# A nanobody against a Streptomyces cold shock domain

The target is a cold shock domain-containing protein from Streptomyces, and the sequence used may be just one domain of it. The site lies across its β-strands and adjoining loops, where aromatic and leucine side chains are exposed.

Target sequence: MPNTRTTSGTVLWRSPRGEFGLITPDGDGQPDLFVHRCDMATEPGAGQPAEGDAVVYELCDSARGPWARNVRKRD

Starting nanobody (VHH): QVQLQESGGGLVQPGGSLRLSCAASGSSLSDLILGWYRQPPGKQREWVATIFTSGEIDYADSVKGRFAISRDNAKNTVYLQMNDLKPEDTAVYYCNAMYGYRVSWGQGTQVTVSS

A model of the two together, with the target as the first chain:
Amino acid sequence: MPNTRTTSGTVLWRSPRGEFGLITPDGDGQPDLFVHRCDMATEPGAGQPAEGDAVVYELCDSARGPWARNVRKRD
Amino acid sequence: QVQLQESGGGLVQPGGSLRLSCAASGSSLSDLILGWYRQPPGKQREWVATIFTSGEIDYADSVKGRFAISRDNAKNTVYLQMNDLKPEDTAVYYCNAMYGYRVSWGQGTQVTVSS
């Protein structure tokens, strides 16, 4: 059976040209996550998630650290 | 591993100034994207300012014209000069460093703006 787990957080910062940003996960004790623009969804008429927006995402591990992909506004 | 240590926080009256310092170890500042963030009482951490490896600088709208980020590569230290302080600037201030996909945070320094 599919097991749905909310991976959610808030956009802490976006770089000036939107090249990347940081997400603060909702869970306690979770480290802030790097996200690249290519991994952020663009919503028609609203653009990509902005600082302060609630988001959902996929958590990815790498040798260089954890990061987020498929990041989109929650609603 | 990059380690960061903030200092310079304190109690100041509205309209006053403070200068925060963040000493880095484990890497040269020229390899780091450096920023200041703050967490007001009862609120989420929010972005304040960033200085990029190129030297390009950006500020949150709420602090533009009042705060200035700078770095001294010889001392491996980044600074936040805070002028014309307001009660809403009260927060724990954190510096961070971004390099690759990694983020390092300092422990924070308390700034309280109160009459």
């Amino acid at each position: 059976m599919p097991n749905t787990r909310t991976t959610s957080g808030t956009v802490l910062w976006r770089s000036p040209r939107g090249e990347f940003g940081l997400i603060t996960p909702d869970g306690d004790g979770q480290p802030d996550l790097f996200v690249h623009r290519c991994d952020m969804a663009t919503e028609p008429g609203a653009g990509q998630p902005a600082e302060g927006d609630a988001v959902v995402y996929e958590l990815c591990d790498s040798a260089r650290g954890p990061w987020a992909r498929n990041v989109r506004k929650r609603d | 591993q990059v380690q960061l240590q903030e200092s310079g926080g304190g109690l100041v009256q509205p309209g006053g100034s403070l200068r925060l310092s963040c000493a880095a170890s484990g890497s040269s500042l020229s390899d780091l994207i450096l920023g200041w963030y703050r967490q007001p009482p009862g609120k989420q951490r929010e972005w304040v300012a960033t200085i990029f490896t190129s030297g390009e600088i950006d500020y949150a709208d709420s602090v533009k014209g009042r705060f200035a980020i700078s770095r001294d590569n010889a001392k491996n230290t980044v600074y936040l000069q805070m002028n014309d302080l307001k009660p809403e600037d009260t927060a724990v201030y954190y510096c961070n460093a971004m390099y690759g996909y990694r983020v390092s945070w300092g422990q924070g320094t308390q700034v309280t703006v109160s009459s």

Numbering is sequential along each chain, not by an antibody scheme. All structures and outcomes here were computed by structure prediction, and none was measured in an assay.

At the start, binder framework residues Y37, R45, W47 and W105 covered target L12 and W13. CDR1 touched target F20, CDR2 lay against target W13 and P16, and CDR3 stretched toward target F34, R64 and W67. Each round was built on, and compared with, the current lead, initially this design.

## CDR3 and CDR2 around target L22 and W13

Round 1 made N96Y in CDR3, where the asparagine had only grazed target L22. The variant was predicted to have lower affinity. It could not be placed reliably on the target, so any reason is a guess, but a ring may have been too bulky here.

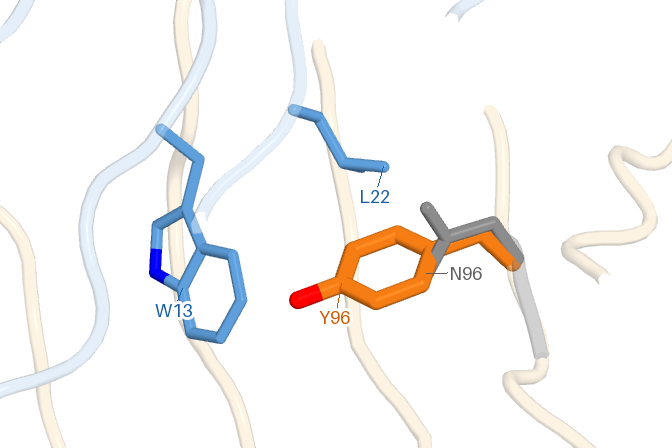
Binder N96Y, overlaid on the earlier pose near target W13 and L22, with the old side chain gray, the new one orange and target residues blue. These views use one predicted model apiece and draw its polar contacts as dashes; the description keeps to bonds found in a majority of the models.

Round 2 paired M98I with R102K in CDR3. M98 had rested on target W13 and L22, while R102 lay against target R64 and hydrogen-bonded to the backbone of target A63 and R64. In the prediction, the pair was probably indistinguishable from the current lead and was not kept. Both swaps are conservative, but without a dependable pose, the tie says little about contacts.

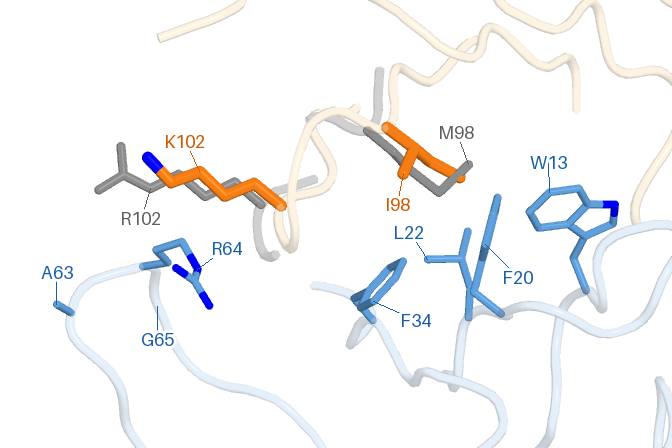
Binder M98I and R102K among target W13, L22, F34, A63 and R64.

Round 3 combined F52S in CDR2 with V103D in CDR3. F52 had pressed against target W13 and P16, and V103 had brushed target L22. Introducing them decreased predicted affinity, and the pose was uncertain. Losing a ring or putting a charge beside a leucine could each be responsible.

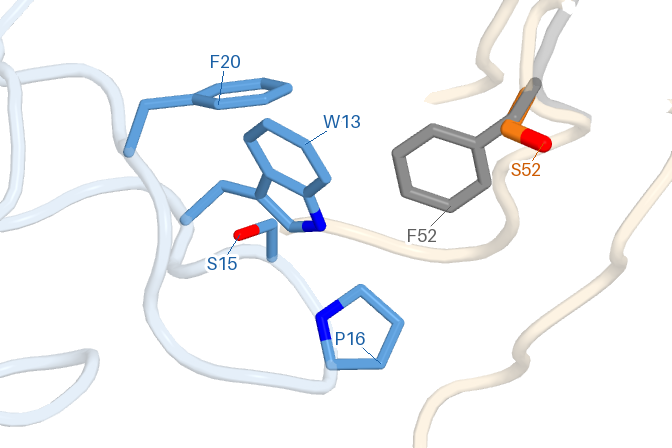
Binder F52S, overlaid on the earlier pose near target W13, S15, P16 and F20.

Round 4 tried F52Y and E56S in CDR2. F52 sat on target W13 and P16, whereas E56 had no consistent contact. The prediction was likely no change, so the current lead stayed. Y52 only skimmed target W13, S15 and P16, S56 found no steady partner, and binder R102 lost its hydrogen bond to the target R64 backbone. The mutations may have been harmless or may have offset each other.

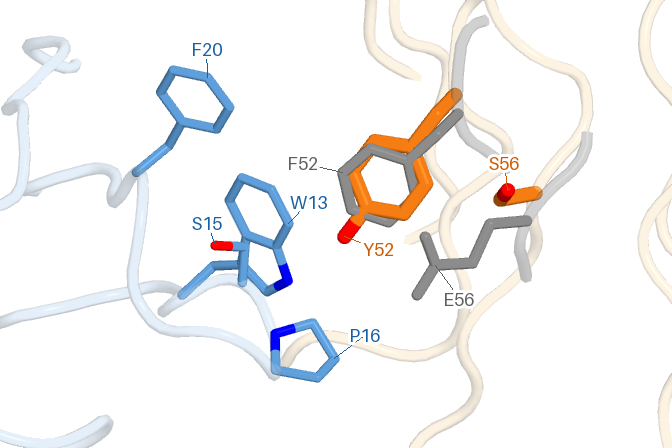
Binder F52Y and E56S beside target W13, S15, P16 and F20.

Round 5 made T50L in CDR2 and Y101L in CDR3. T50 had touched target W13, and Y101 had nestled among target F34, R64 and W67. Predicted binding was diminished, and no trustworthy pose emerged. Leucine lacks the flat face that suits aromatic and arginine neighbors, though crowding at position 50 is also plausible.

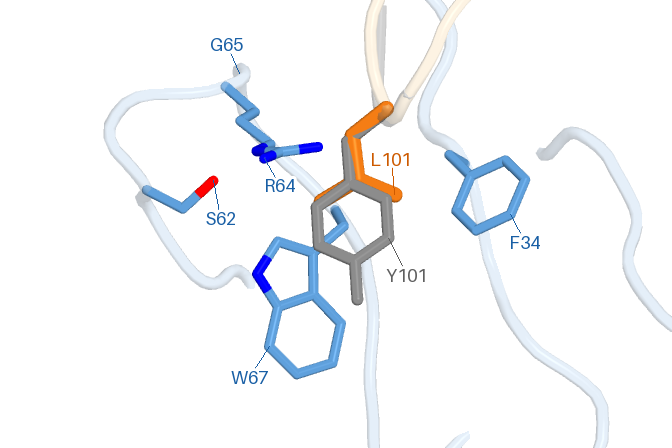
Binder Y101L, overlaid on the earlier pose near target F34, R64 and W67.

## The CDR3 loop and binder position 52

Round 6 introduced G100K and V103L, at positions that had only brushed target F34 and L22, respectively. With both in place, the model appeared to outbind the current lead, and it took over that role. The K100 backbone hydrogen-bonded to target H36, and L103 settled against target L22 and D32. Binder M98 shifted from target L22 to F34, and binder Y101 from target F34 to H36. The loop seemed to have reseated, and neither mutation could be credited alone.

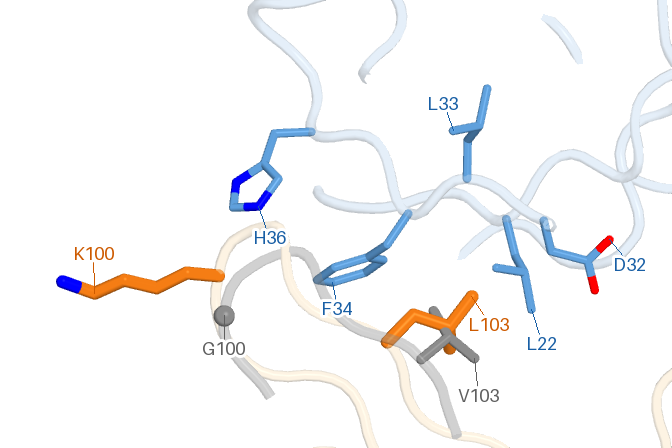
Binder G100K and V103L with target L22, D32, L33, F34 and H36.

Round 7 tested F52W and R102W. F52 now covered target W13, S15 and P16, while R102 scarcely reached target F34. The pair was predicted to reduce affinity sharply, and it yielded no reliable pose. Either tryptophan may have been too large.

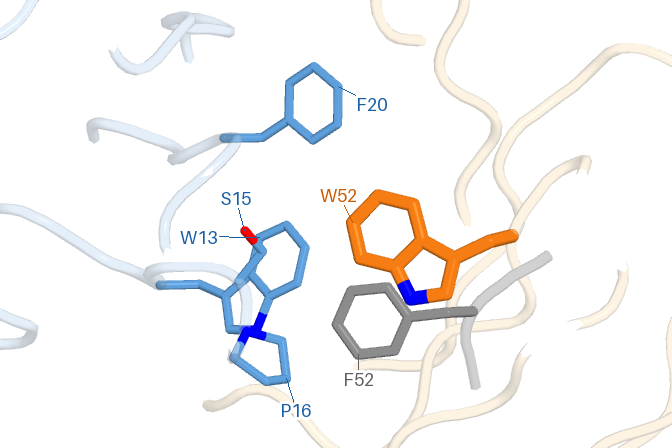
Binder F52W near target W13, S15, P16 and F20.

Round 8 joined F52E to L103I. F52 had lain on target W13, S15 and P16, and L103 on target L22 and D32. This variant was modelled as probably looser than the current lead. E52 left target W13 and only grazed S15 and P16, while I103 fitted against target L22, L33 and F34. Binder T50 gained a hydrogen bond to target W13, but binder K100 lost its bond to target H36. Losing the ring is a plausible cause, although it was not isolated.

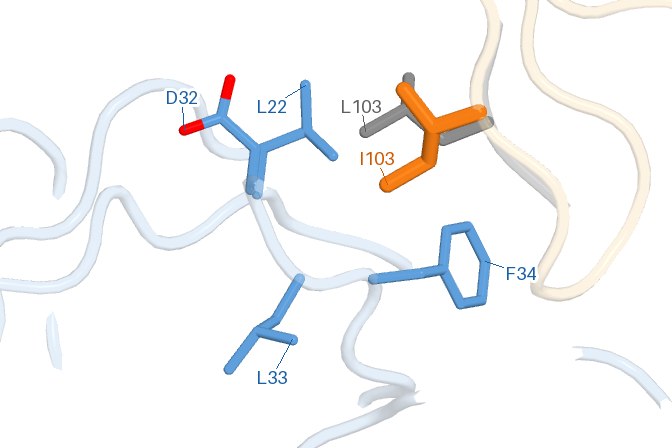
Binder L103I with target L22, D32, L33 and F34.

## CDR2 beside target P16 and R17

Round 9 made E56S alone. In the current lead, E56 formed a salt bridge with target R17. Introducing serine greatly decreased predicted affinity and left the pose unresolved. A short, neutral side chain cannot replace that charge pairing. The tie in round 4 fits this reading, since E56 then had no bridge to lose.

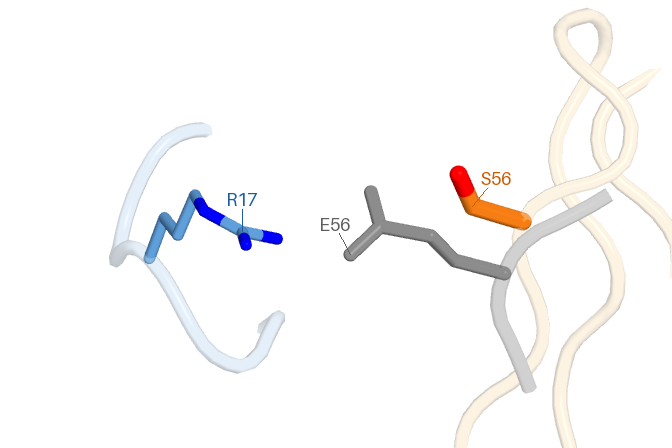
Binder E56S beside target R17.

Round 10 combined E56Q with D58S. E56 had paired with target R17, and D58 had lightly touched target P16. The forecast was likely much worse binding, with no convincing pose. Glutamine keeps glutamate's length, which suggests that charge mattered, but a second acid was removed too.

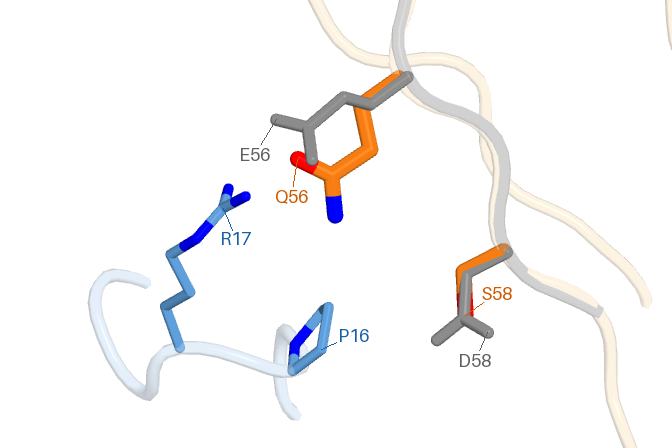
Binder E56Q and D58S, overlaid on the earlier pose near target P16 and R17.

## The target's aromatic face

Round 11 made M98F, where methionine had lain against target W13 and F34. Computed binding was severely diminished, and the complex could not be modelled with confidence. A flexible chain probably fitted between these rings where a rigid, bulky one could not.

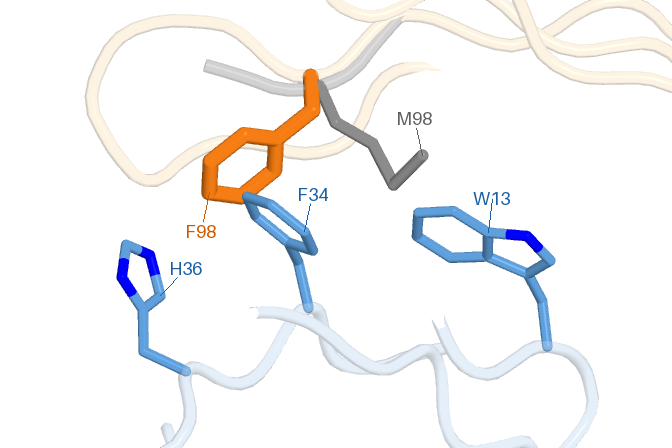
Binder M98F, overlaid on the earlier pose near target W13, F34 and H36.

Round 12 made I33S in CDR1, where isoleucine had rested on target F20. With serine in place, the binder was predicted to fall far short of the current lead. Its placement was uncertain, but a small polar side chain would plausibly leave that ring poorly covered.

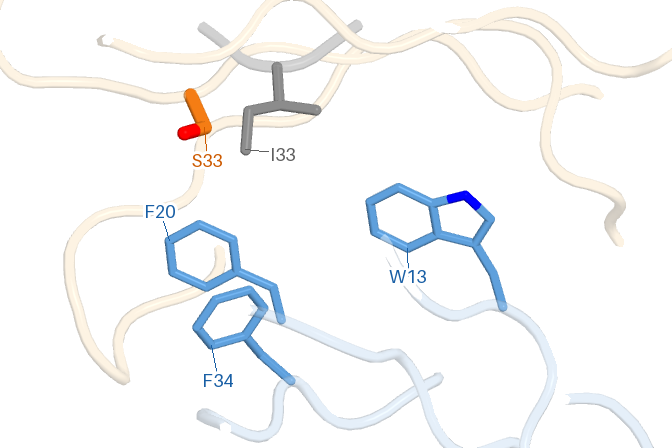
Binder I33S near target W13, F20 and F34.

## CDR3 near target F34 and CDR2 near target W13

Round 13 paired Y99R with L103V, restoring the original valine. Y99 had only grazed target F34, and L103 had touched target L22 and D32. The pair was predicted to enhance affinity greatly and became the current lead. R99 made equally slight contact, but V103 reached target L22, D32, L33 and F34. Binder I33 gained target F34, binder F52 gained target F20, and binder M98 regained target L22. The contacts of binder K100 and Y101 with target H36 disappeared, as did the salt bridge from binder R45 to target D32. Better hydrophobic packing may have outweighed those losses, though the contacts do not explain any role for R99.

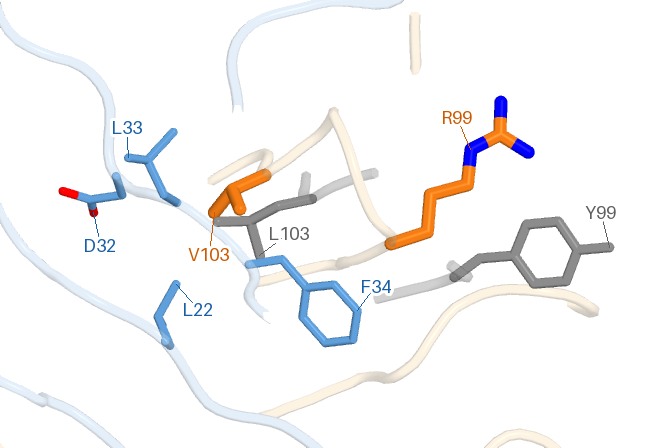
Binder Y99R and L103V with target L22, D32, L33 and F34.

Round 14 tried R99W and K100G. R99 had skimmed target F34, while K100 now lay against target W67 and formed a salt bridge with target D39. The variant was modelled as probably far looser than the current lead, with no dependable pose. Glycine would forfeit the lysine's contacts, and the added bulk at position 99 might also have hurt.

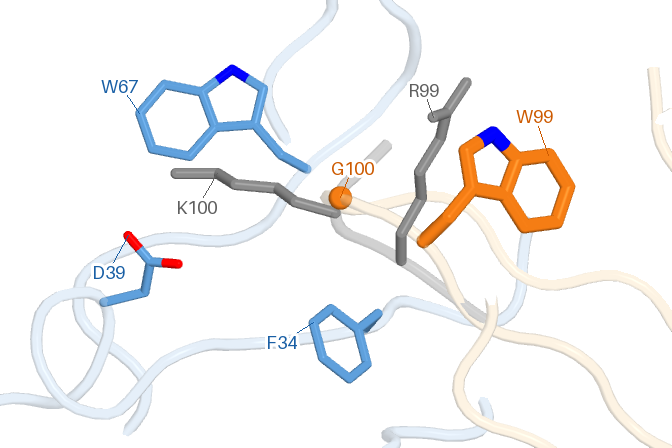
Binder R99W and K100G, overlaid on the earlier pose near target F34, D39 and W67.

Round 15 made F52Y alone, where phenylalanine had contacted target W13, S15, P16 and F20. Introducing tyrosine increased predicted affinity, and this became the current lead. Y52 kept target W13 and F20, while binder D58 gained a salt bridge to target R17. The hydroxyl may have nudged CDR2 while the ring preserved the main packing. Round 4 had tested it on a different background, together with E56S.

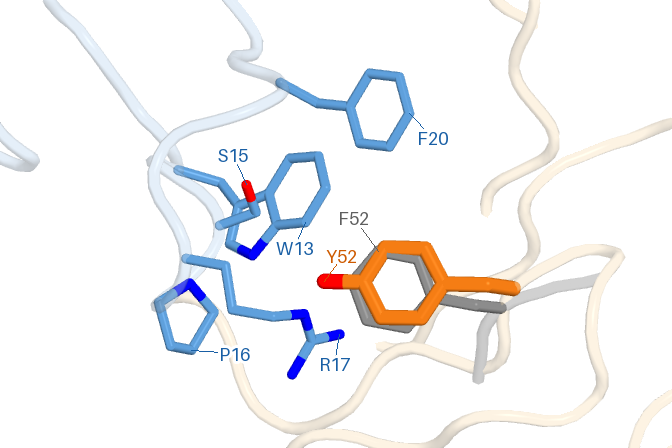
Binder F52Y with target W13, S15, P16, R17 and F20.

Round 16 combined R99T with K100G. R99 had brushed target F34, and K100 had leaned on target W67. The prediction was likely much worse binding. T99 had no steady contact, and G100 merely grazed target F34. Binder Y101 lost target G65 and binder V103 lost target L33, though the framework gained contacts with target E51 and D32. As in round 14, losing the lysine was a plausible cause, but the arginine went with it.

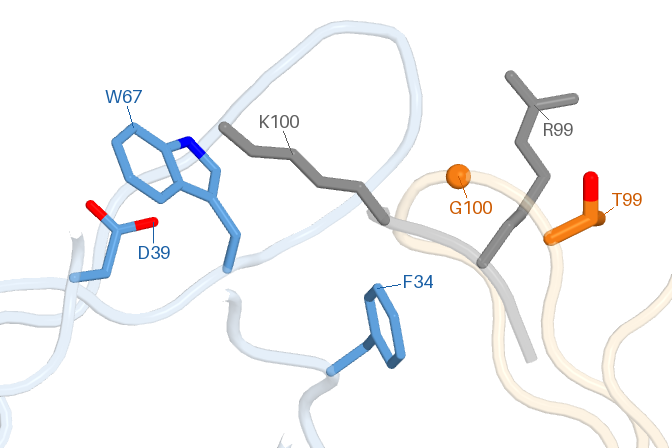
Binder R99T and K100G near target F34, D39 and W67.

## The whole interface

The best design came from round 15 and carried F52Y, Y99R and G100K. It was predicted to bind far better than the start, with a confidently modelled interface.

Final nanobody: QVQLQESGGGLVQPGGSLRLSCAASGSSLSDLILGWYRQPPGKQREWVATIYTSGEIDYADSVKGRFAISRDNAKNTVYLQMNDLKPEDTAVYYCNAMRKYRVSWGQGTQVTVSS

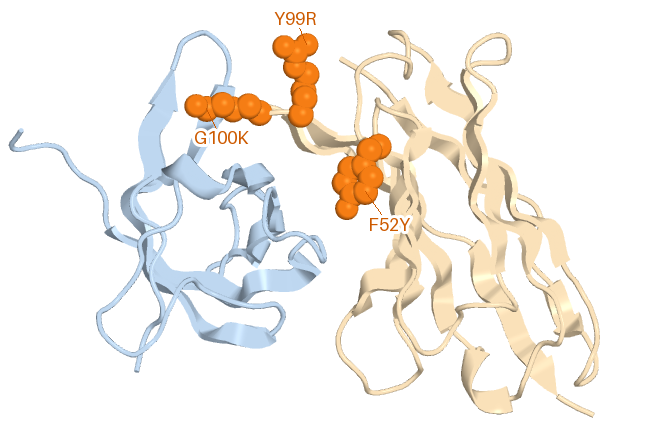
The final complex, with the target pale blue, the binder pale orange and the side chains that differ from the start as orange spheres.

The predictions favor close hydrophobic cover of target W13, F20, L22 and F34. On the binder, that meant a nonpolar I33, a flexible M98, a compact V103 and a single aromatic ring at position 52, preferably tyrosine. Binder Y37, W47 and W105 covered the patch around target L12 and W13 but were never varied.

At the edges, the predictions favor acidic binder E56 and D58 facing target R17, and binder K100 and Y101 against target W67, with the tyrosine also meeting target R64. Binder R99 and K100 seem worth keeping together, since their effects were never separated.

The predictions argue against rings at binder positions 96 and 98, a small polar residue at 33, and removing the charge at 56 once it pairs with target R17. More tentatively, because these came in pairs, they disfavor serine, glutamate or tryptophan at 52, glycine at 100, leucine at 101 and an acid at 103.